# Mutating a nanobody against a MazG-like protein

The target is an Actinomycetes protein containing a putative MazG NTP pyrophosphohydrolase catalytic core domain. The binder is a 115-residue nanobody. Every structure and binding outcome here comes from computation, not measurement.

Target sequence: MTSDAARDLVAISAWLDAHNGTRDPEAITWARIAKVSEEHGEAVAAFIGATGQNPRKGVTHTLDDVVDELLDVAVTALGAVEHLRGNRGEALDLLAAKIARVADRTRHAPAVSPTAHPTAPTP

Starting nanobody: QVQLQESGGGLVQPGGSLRLSCAASGSTSRINNMGWYRQPPGKQREWVATITRSGIAVYADSVKGRFAISRDNAKNTVYLQMNDLKPEDTAVYYCNAFMVTSSSWGQGTQVTVSS

This is the structural model for those sequences.
């Protein structure tokens, strides 16, 4: 399951890089990063649709649609990480390490004495 | 610096097969993806197939099921097995090595599919 996802992310990223392979390498990187913003816009549109905020259309989406669009944001961002790391299959391990660092920061919040956790949060 | 040397091009009848090779030399430890592009007569260079260092292969729709890319990391060589060749496959085939911030290209090898 996780191994299949890592392989699939690499394949997606390699496919995108290959289709742009005659373009300037910096332009390829900008496009990969910019695609994240485009996918985020689709998530916003889905939430507008789920709450009926456009009165001419009413409710056109579900919260499950919003979840799917947010997962598209995540896949696109992780694909861009694969691109920046050379399509080596590292993105999910890097994500797991990032999640662990964020979780550690919440355990060292200043309002309560920390329990005996050995690591200070990093920025 | 990475240098690429293609070989294996030639003239073949429709339905025939060819195997292209591309040997990389120089700073080969920096290579991530290797792949093949082609430039048909009078057209822009187009992507054919790519293989990652770990062996994940992706193909353009026009060649899926007919072409197979493979890689020998010990020899720093990538191969393109081309089967069921068609006149529209006629092109100069270029090897490519991708290193995120830069890329290297071979000089190209001609493939001609003609009766």
């Amino acid at each position: 399951m996780t191994s299949d996802a890592a392989r699939d992310l690499v394949a997606i990223s390699a496919w995108l890089d290959a289709h742009n392979g005659t373009r300037d390498p910096e332009a390829i990187t900008w496009a990969r990063i910019a695609k994240v913003s485009e996918e985020h816009g689709e998530a916003v549109a889905a939430f507008i649709g789920a709450t009926g905020q456009n009165p001419r259309k009413g409710v056109t989406h579900t919260l499950d649609d919003v979840v799917d669009e947010l997962l598209d944001v995540a896949v696109t961002a992780l694909g861009a990480v694969e691109h920046l790391r050379g399509n080596r299959g590292e993105a999910l391990d890097l994500l797991a390490a990032k999640i662990a660092r964020v979780a550690d920061r919440t355990r060292h919040a200043p309002a309560v004495s920390p329990t005996a956790h050995p690591t200070a949060p990093t920025p | 610096q990475v240098q690429l040397q293609e070989s294996g091009g030639g003239l073949v009848q429709p339905g025939g097969s060819l195997r292209l090779s591309c040997a990389a030399s120089g700073s080969t430890s920096r290579i991530n993806n290797m792949g093949w592009y082609r430039q048909p007569p009078g057209k822009q260079r187009e992507w054919v197939a790519t293989i990652t260092r770990s062996g994940i292969a992706v193909y353009a729709d026009s060649v899926k099921g007919r072409f197979a890319i493979s890689r020998d990391n010990a020899k720093n060589t990538v191969y393109l097995q081309m089967n069921d060749l068609k006149p529209e496959d006629t092109a100069v085939y270029y090897c490519n090595a991708f290193m995120v911030t830069s890329s290297s290209w071979g000089q190209g090898t001609q493939v001609t599919v003609s009766s």

Numbering is sequential along each chain, with no antibody scheme. The target's site is mostly helical, taking in a stretch from R7 to H19 and another from P25 to T29, with G21 and T22 in the loop between them. L84, G86 and N87 form a further patch.

At the start, the nanobody's CDR2 residues I56 and V58 lie along the first stretch, as does framework W47. Its Y37 and W105 meet the loop, while N32 in CDR1 and F98 in CDR3 touch target G86 and H83, respectively. Each variant is made from the best design so far, called the template.

## T52V+R53N

Does T52V+R53N weaken or strengthen the nanobody's predicted grip? It strengthens it, and this variant becomes the template.

Binder T52 only grazes the target, whereas valine rests against target V10 and N87. R53N removes a positive charge close to target R88. Elsewhere, binder N33 gains a hydrogen bond to target D17, and binder F98 picks up target I28. Better packing and less repulsion may both contribute.

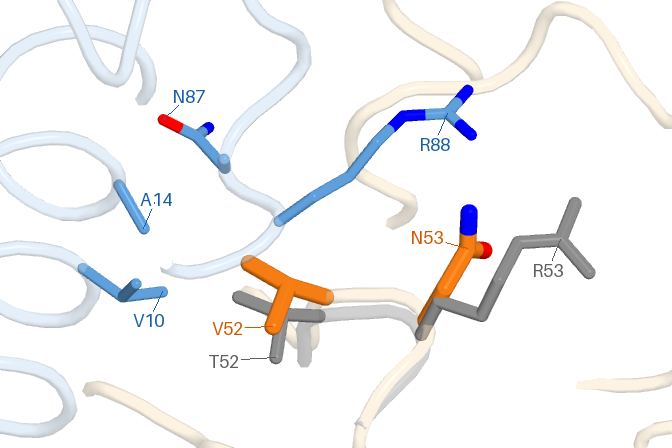
T52V+R53N beside target V10, A14, N87 and R88, with old side chains in gray, new ones in orange and target residues in blue. Dashes in these pictures mark polar contacts in a single prediction; the description keeps to bonds found in a majority of the models.

## R30S+N33S+A57P

Is complex formation favoured or disfavoured by R30S+N33S+A57P? Disfavoured, in the prediction, so the template stays.

Binder N33 hydrogen-bonds to target D17 and N87, but the shorter serine holds neither. Binder I56 and F98 also lose some packing. Positions 30 and 57 have no stable target contact before or after, which makes N33S the likeliest cause, though proline could also alter CDR2's shape.

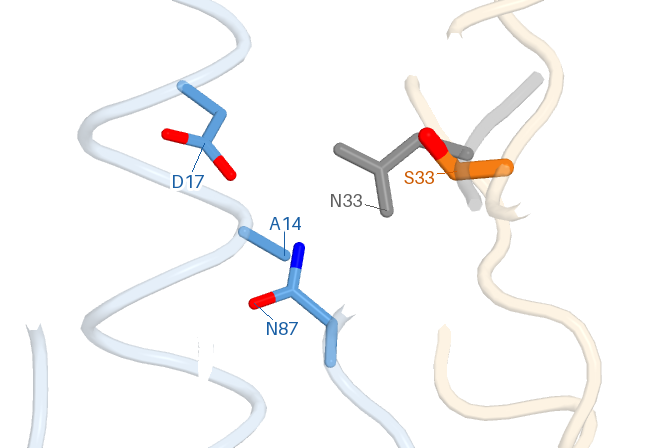
N33S with target A14, D17 and N87.

## T101F

Is T101F bad news for binding? No, it is predicted to be good news, and it joins the template.

The threonine in CDR3 just brushes target P25. Phenylalanine instead lies against target E26 and T29. Both are polar, but their side chains include carbon surface, which the broad ring probably covers.

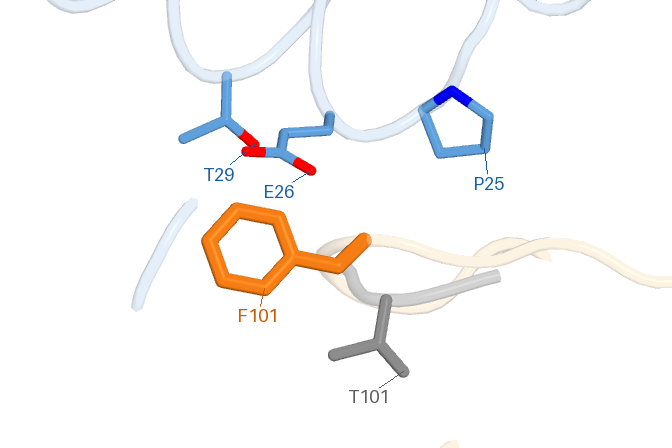
T101F near target P25, E26 and T29.

## S29F+N33R+I56K

Does S29F+N33R+I56K tend to improve or spoil binding? It is predicted to spoil it badly, and is dropped.

The variant cannot be placed reliably on the target, so its contacts are unknown. In the template, S29 grazes target R88, N33 bonds to target D17 and N87, and I56 covers target R7, V10 and A11. Long, charged replacements may disrupt the latter two sites, but no single mutation can be blamed.

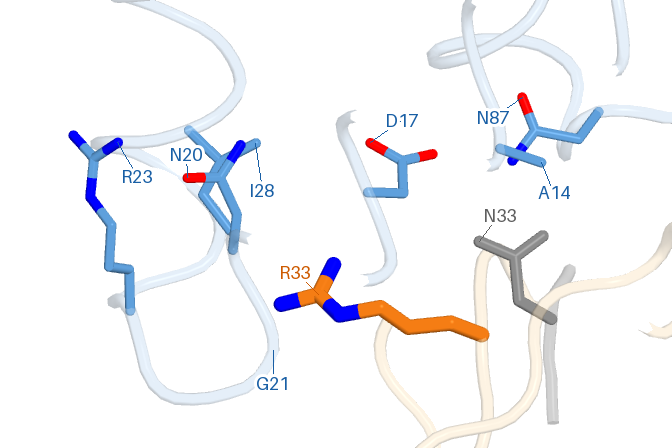
N33R among target residues including A14, D17 and N87.

## I56T

Is binding better after I56T, or not? Not in the prediction: it is worse, and isoleucine stays.

Threonine still touches target V10 and A11 but no longer reaches R7. It branches like isoleucine, yet is shorter and carries a hydroxyl, so it probably covers this largely nonpolar patch less well.

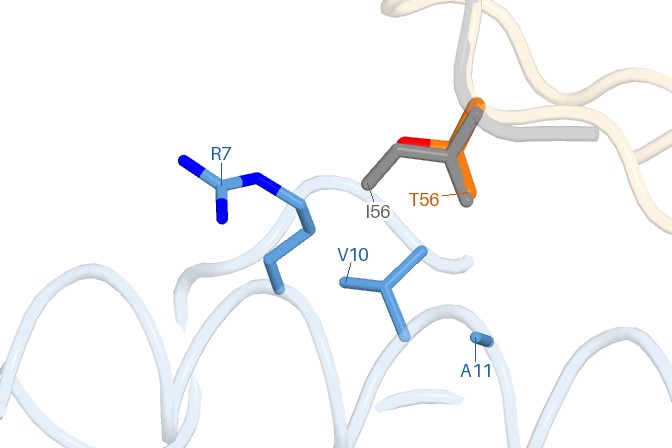
I56T against target R7, V10 and A11.

## I56L+F98T+S102F

Does I56L+F98T+S102F tighten or loosen the modelled grip? It loosens it, and the template is unchanged.

Leucine at binder position 56 keeps target R7 and A11 but misses V10. F98T gives up the ring's packing against target D17, I28 and H83, while position 102 only skims target P25 with either side chain. Either loss of packing could explain the result.

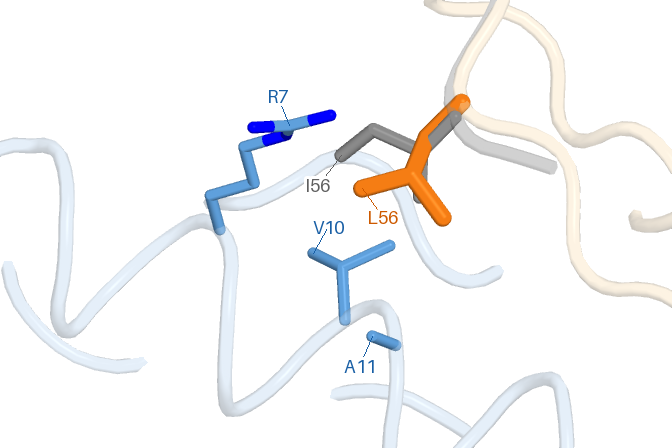
I56L beside target R7, V10 and A11.

## S29A+V58F+F101N

Does S29A+V58F+F101N favour or disfavour the complex? It strongly disfavours it in the prediction, and is set aside.

Several contacts appear. Binder A29 bonds through its backbone to target R88, binder N32 bonds to the backbone of target H83, and binder F58 adds target W15 to A11 and A14. However, F101N trades ring packing for a hydrogen bond to target T29, and binder I56 loses target A11. Crowding at 58 or the missing ring at 101 may outweigh the gains.

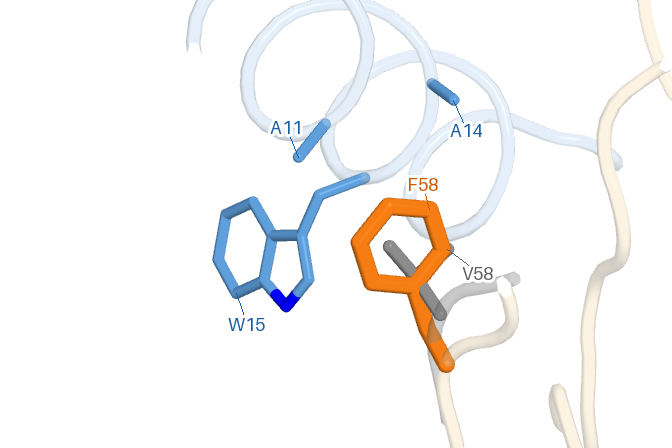
V58F with target A11, A14 and W15.

## N33L

Is N33L bad news for the nanobody? Yes, very bad news for predicted binding, so asparagine stays.

Leucine is close to asparagine in size, but its side chain cannot form hydrogen bonds. It leans on target A14 and forfeits the bonds to D17 and N87. With only one residue changed, this suggests that those polar contacts matter a great deal.

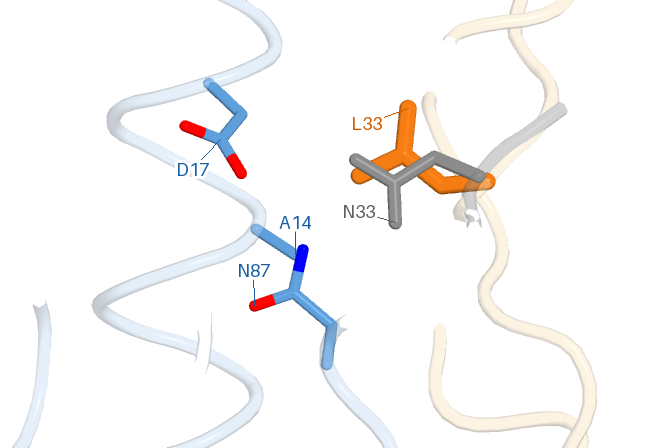
N33L near target A14, D17 and N87.

## F98R+F101I

Does F98R+F101I improve or spoil computed binding? It seems to do neither, and is not carried forward.

Binder R98 keeps contact with target D17, loses I28 and H83, and both packs against P25 and bonds to its backbone. Binder I101 covers target E26 and T29 as phenylalanine does, and the backbone of binder V100 gains a bond to target T29. Both positions may be tolerant, or the effects may cancel.

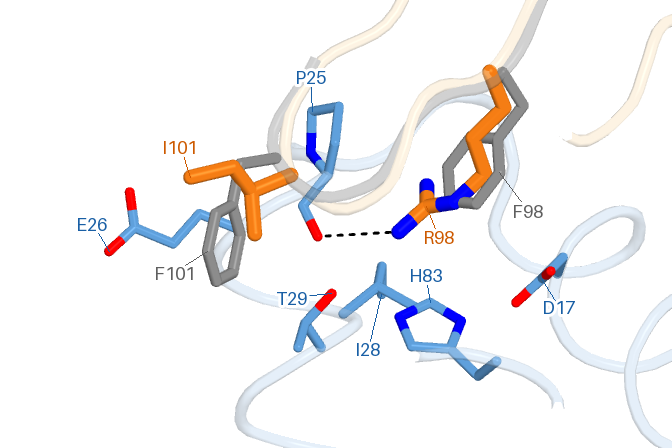
F98R+F101I with target D17, P25, E26, I28, T29 and H83.

## T28I+F98L+V100R

Is binding better after T28I+F98L+V100R? Better, yes, by prediction, and all three mutations enter the template.

Binder V100 rests on target L84, whereas arginine donates a hydrogen bond to that residue's backbone. Binder L98 retains target D17 but lets go of I28 and H83, and binder position 28 has no lasting contact either way. The new bond is a plausible source of the gain, though it is not tested alone.

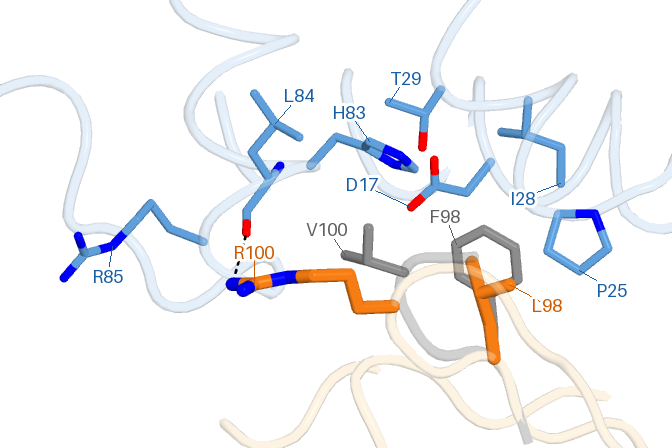
F98L+V100R among target residues including D17, I28, H83 and L84.

## F101L

Does F101L weaken or strengthen the grip? Neither: the predicted grip is essentially unchanged, and the template keeps phenylalanine.

Leucine stays against target T29 but loses E26. A smaller hydrophobic side chain apparently serves here, so the aromatic ring itself seems dispensable.

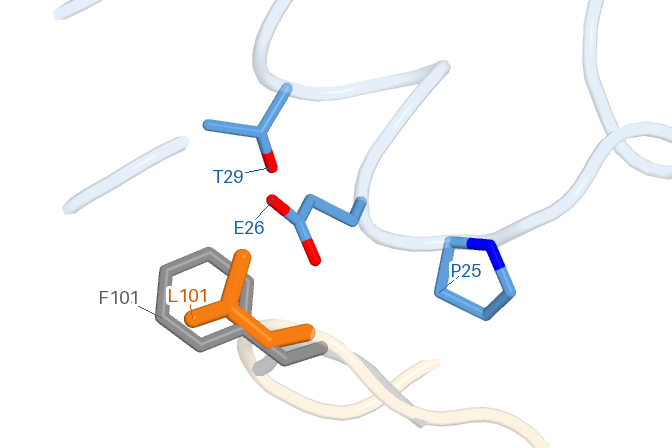
F101L beside target P25, E26 and T29.

## N32R

Is the complex favoured or disfavoured by N32R? It is predicted to be disfavoured, so N32 remains.

Arginine keeps asparagine's contact with target G86 and adds hydrogen bonds to the backbone of H83 and L84. Binder L98 also gains target P25. Yet binder Y37 and R45 both lose target T22, and binder F101 loses target E26. Accommodating the long side chain may shift the nanobody at the expense of its other contacts.

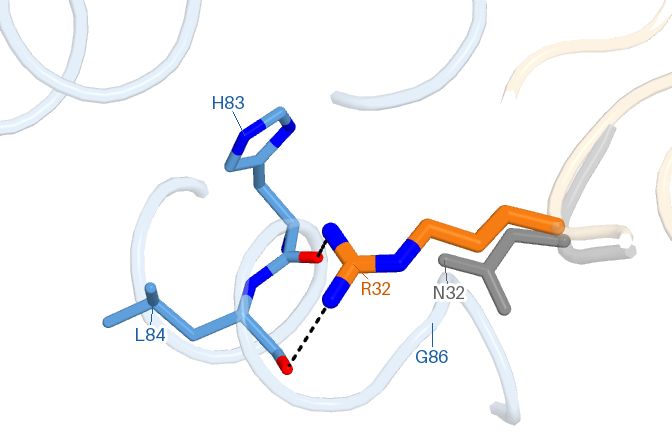
N32R with target H83, L84 and G86.

## R100W+S102V+S103V

Is R100W+S102V+S103V bad news for binding? Yes, the prediction is far worse, and the variant is discarded.

Tryptophan loses arginine's bond to the backbone of target L84 and only brushes H83 and L84. Binder V102 remains marginal to target P25, while binder V103 settles against it. The lost bond may be responsible, although two extra branched residues could also reshape CDR3.

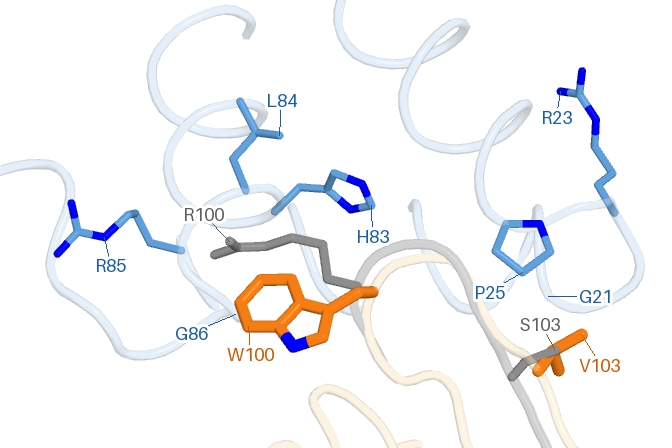
R100W+S103V among target residues including P25, H83 and L84.

## N33F

Does N33F tend to improve or spoil binding? It severely spoils predicted binding, and is not kept.

No trustworthy bound arrangement emerges, so there are no new contacts to read. Phenylalanine cannot reproduce asparagine's hydrogen bonds to target D17 and N87, and may also be too bulky for the space.

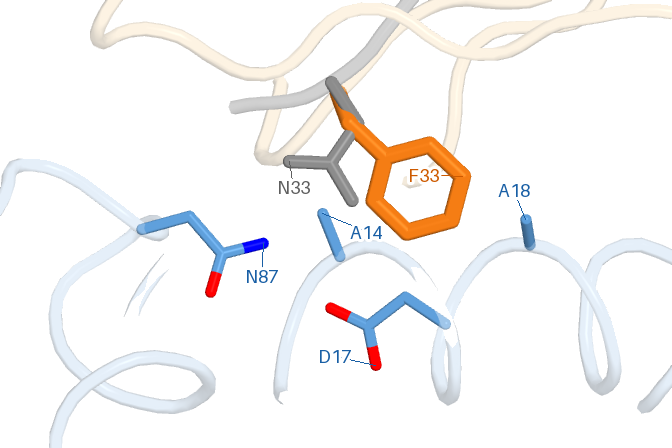
N33F near target A14, D17, A18 and N87.

## S103Y

Is binding better with S103Y, or not? No, it is expected to be worse, and serine stays.

Where serine hardly reaches target P25, tyrosine packs against G21 and P25 and bonds to the G21 backbone. Meanwhile, binder Y37 and R45 lose target T22, and binder F101 loses target T29. As with N32R, a local gain seems to unsettle the wider interface.

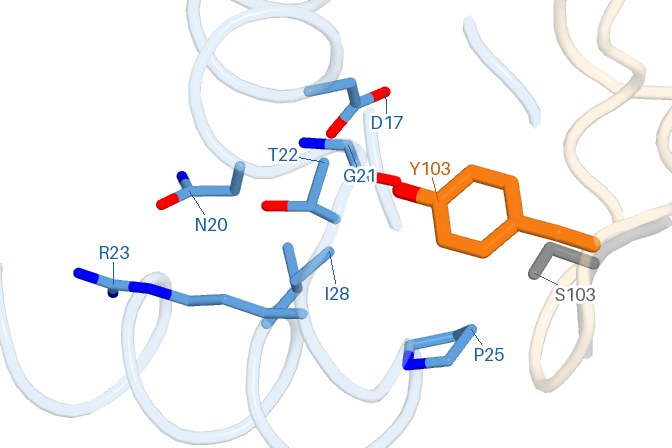
S103Y among target residues including G21, T22 and P25.

## N33Q+I56R+S102D

Does N33Q+I56R+S102D strengthen or weaken the predicted grip? It weakens it greatly, leaving the template as it is.

Binder Q33, one carbon longer than asparagine, keeps the bond to target N87 but bonds to the A14 backbone in place of D17. Binder R56 forms a salt bridge with target D8 and bonds to the R7 backbone, but sits near R7's positive charge and leaves V10 and A11. Binder position 102 still only grazes target P25.

Elsewhere, binder L98 gains target P25, while binder Y37 and R45 lose target T22. The new polar contacts apparently cannot make up for the losses.

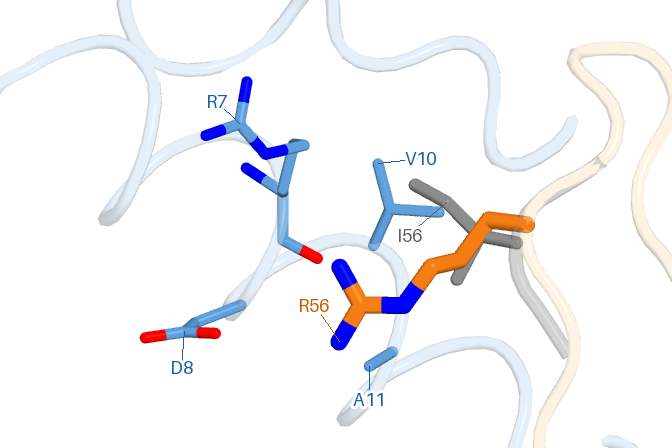
I56R with target R7, D8, V10 and A11.

## V58S

Is complex formation favoured or disfavoured by V58S? Heavily disfavoured, as modelled, so valine stays.

Valine sits on target A11 and A14, whose methyl groups offer a low, nonpolar surface. Serine leaves both and merely skims W15. Binder T50 gains contact with target A18, but that seems a poor substitute for the lost hydrophobic packing.

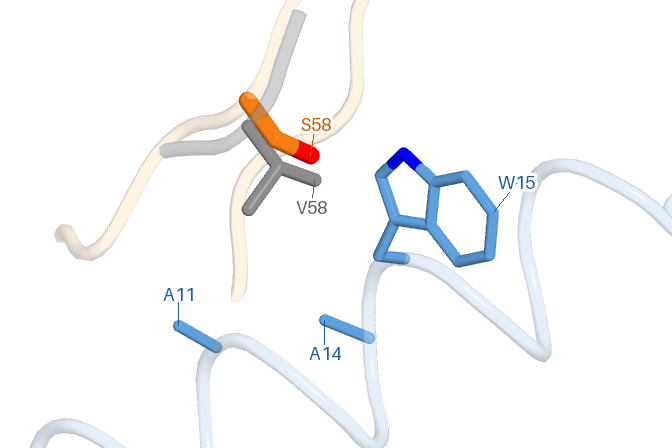
V58S beside target A11, A14 and W15.

## T50N+I56V

Is T50N+I56V bad news for predicted binding? Yes, and neither mutation is kept.

Binder N50 packs against target A18, which threonine only brushes, and binder L98 gains target P25. The shorter V56 holds target V10 and A11 but loses R7. That echoes I56T and points to reach at position 56, although T50N may contribute.

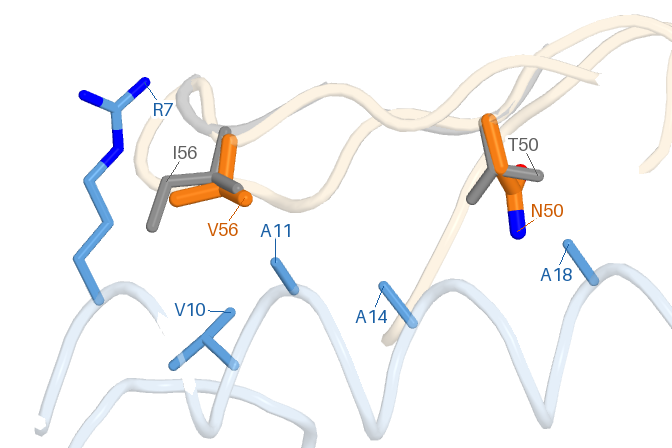
T50N+I56V with target R7, V10, A11, A14 and A18.

## T50W+S103M

Does T50W+S103M improve or spoil binding? It is predicted to spoil it badly, and the template stands.

Both original residues touch the target only lightly. Tryptophan now presses against target D17 and A18, and methionine against G21 and P25. However, binder N33 and L98 both lose target D17, and binder R100 loses its bond to target L84. The added bulk probably displaces more useful contacts.

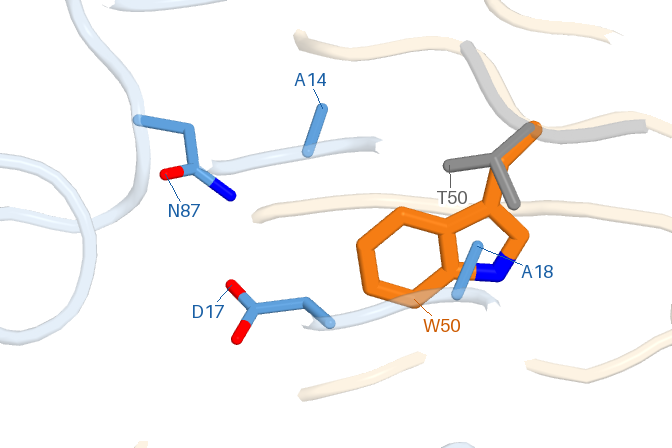
T50W near target A14, D17, A18 and N87.

## The resulting nanobody

The best design carries T28I+T52V+R53N+F98L+V100R+T101F. It is predicted to bind far better than the starting nanobody, with a confidently modelled interface.

Final sequence: QVQLQESGGGLVQPGGSLRLSCAASGSISRINNMGWYRQPPGKQREWVATIVNSGIAVYADSVKGRFAISRDNAKNTVYLQMNDLKPEDTAVYYCNALMRFSSSWGQGTQVTVSS

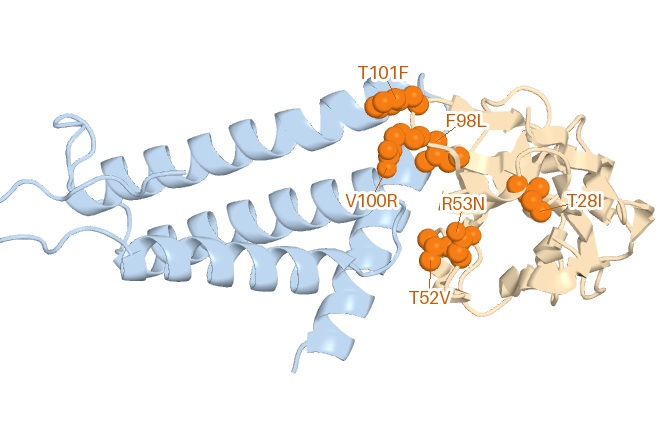
The whole final complex, with the target in pale blue, the binder in pale orange and side chains that differ from the start as orange spheres.

## What this target wants from a binder

The predictions favour asparagine at binder position 33, hydrogen-bonded to target D17 and N87. Every variant that replaces it fares worse, including two that change nothing else. Along the target's R7 to A14 stretch, they favour medium-sized, branched hydrophobic residues: I56 and V58, probably helped by V52 and by removing the positive charge at 53.

In CDR3, they favour a hydrophobic residue at 101 against target T29, with phenylalanine and leucine about equal. Arginine at 100, bonded to the target's L84 backbone, looks useful, and position 98 appears to accept several side chains that reach target D17. Both of those readings rest on combined mutations.

The predictions argue against shortening 56, putting a small polar residue at 58, or adding bulk at 32, 103 and probably 50. A new contact tends not to pay when it costs existing ones, particularly those of binder Y37 and R45 with target T22, or of binder N33 with target D17.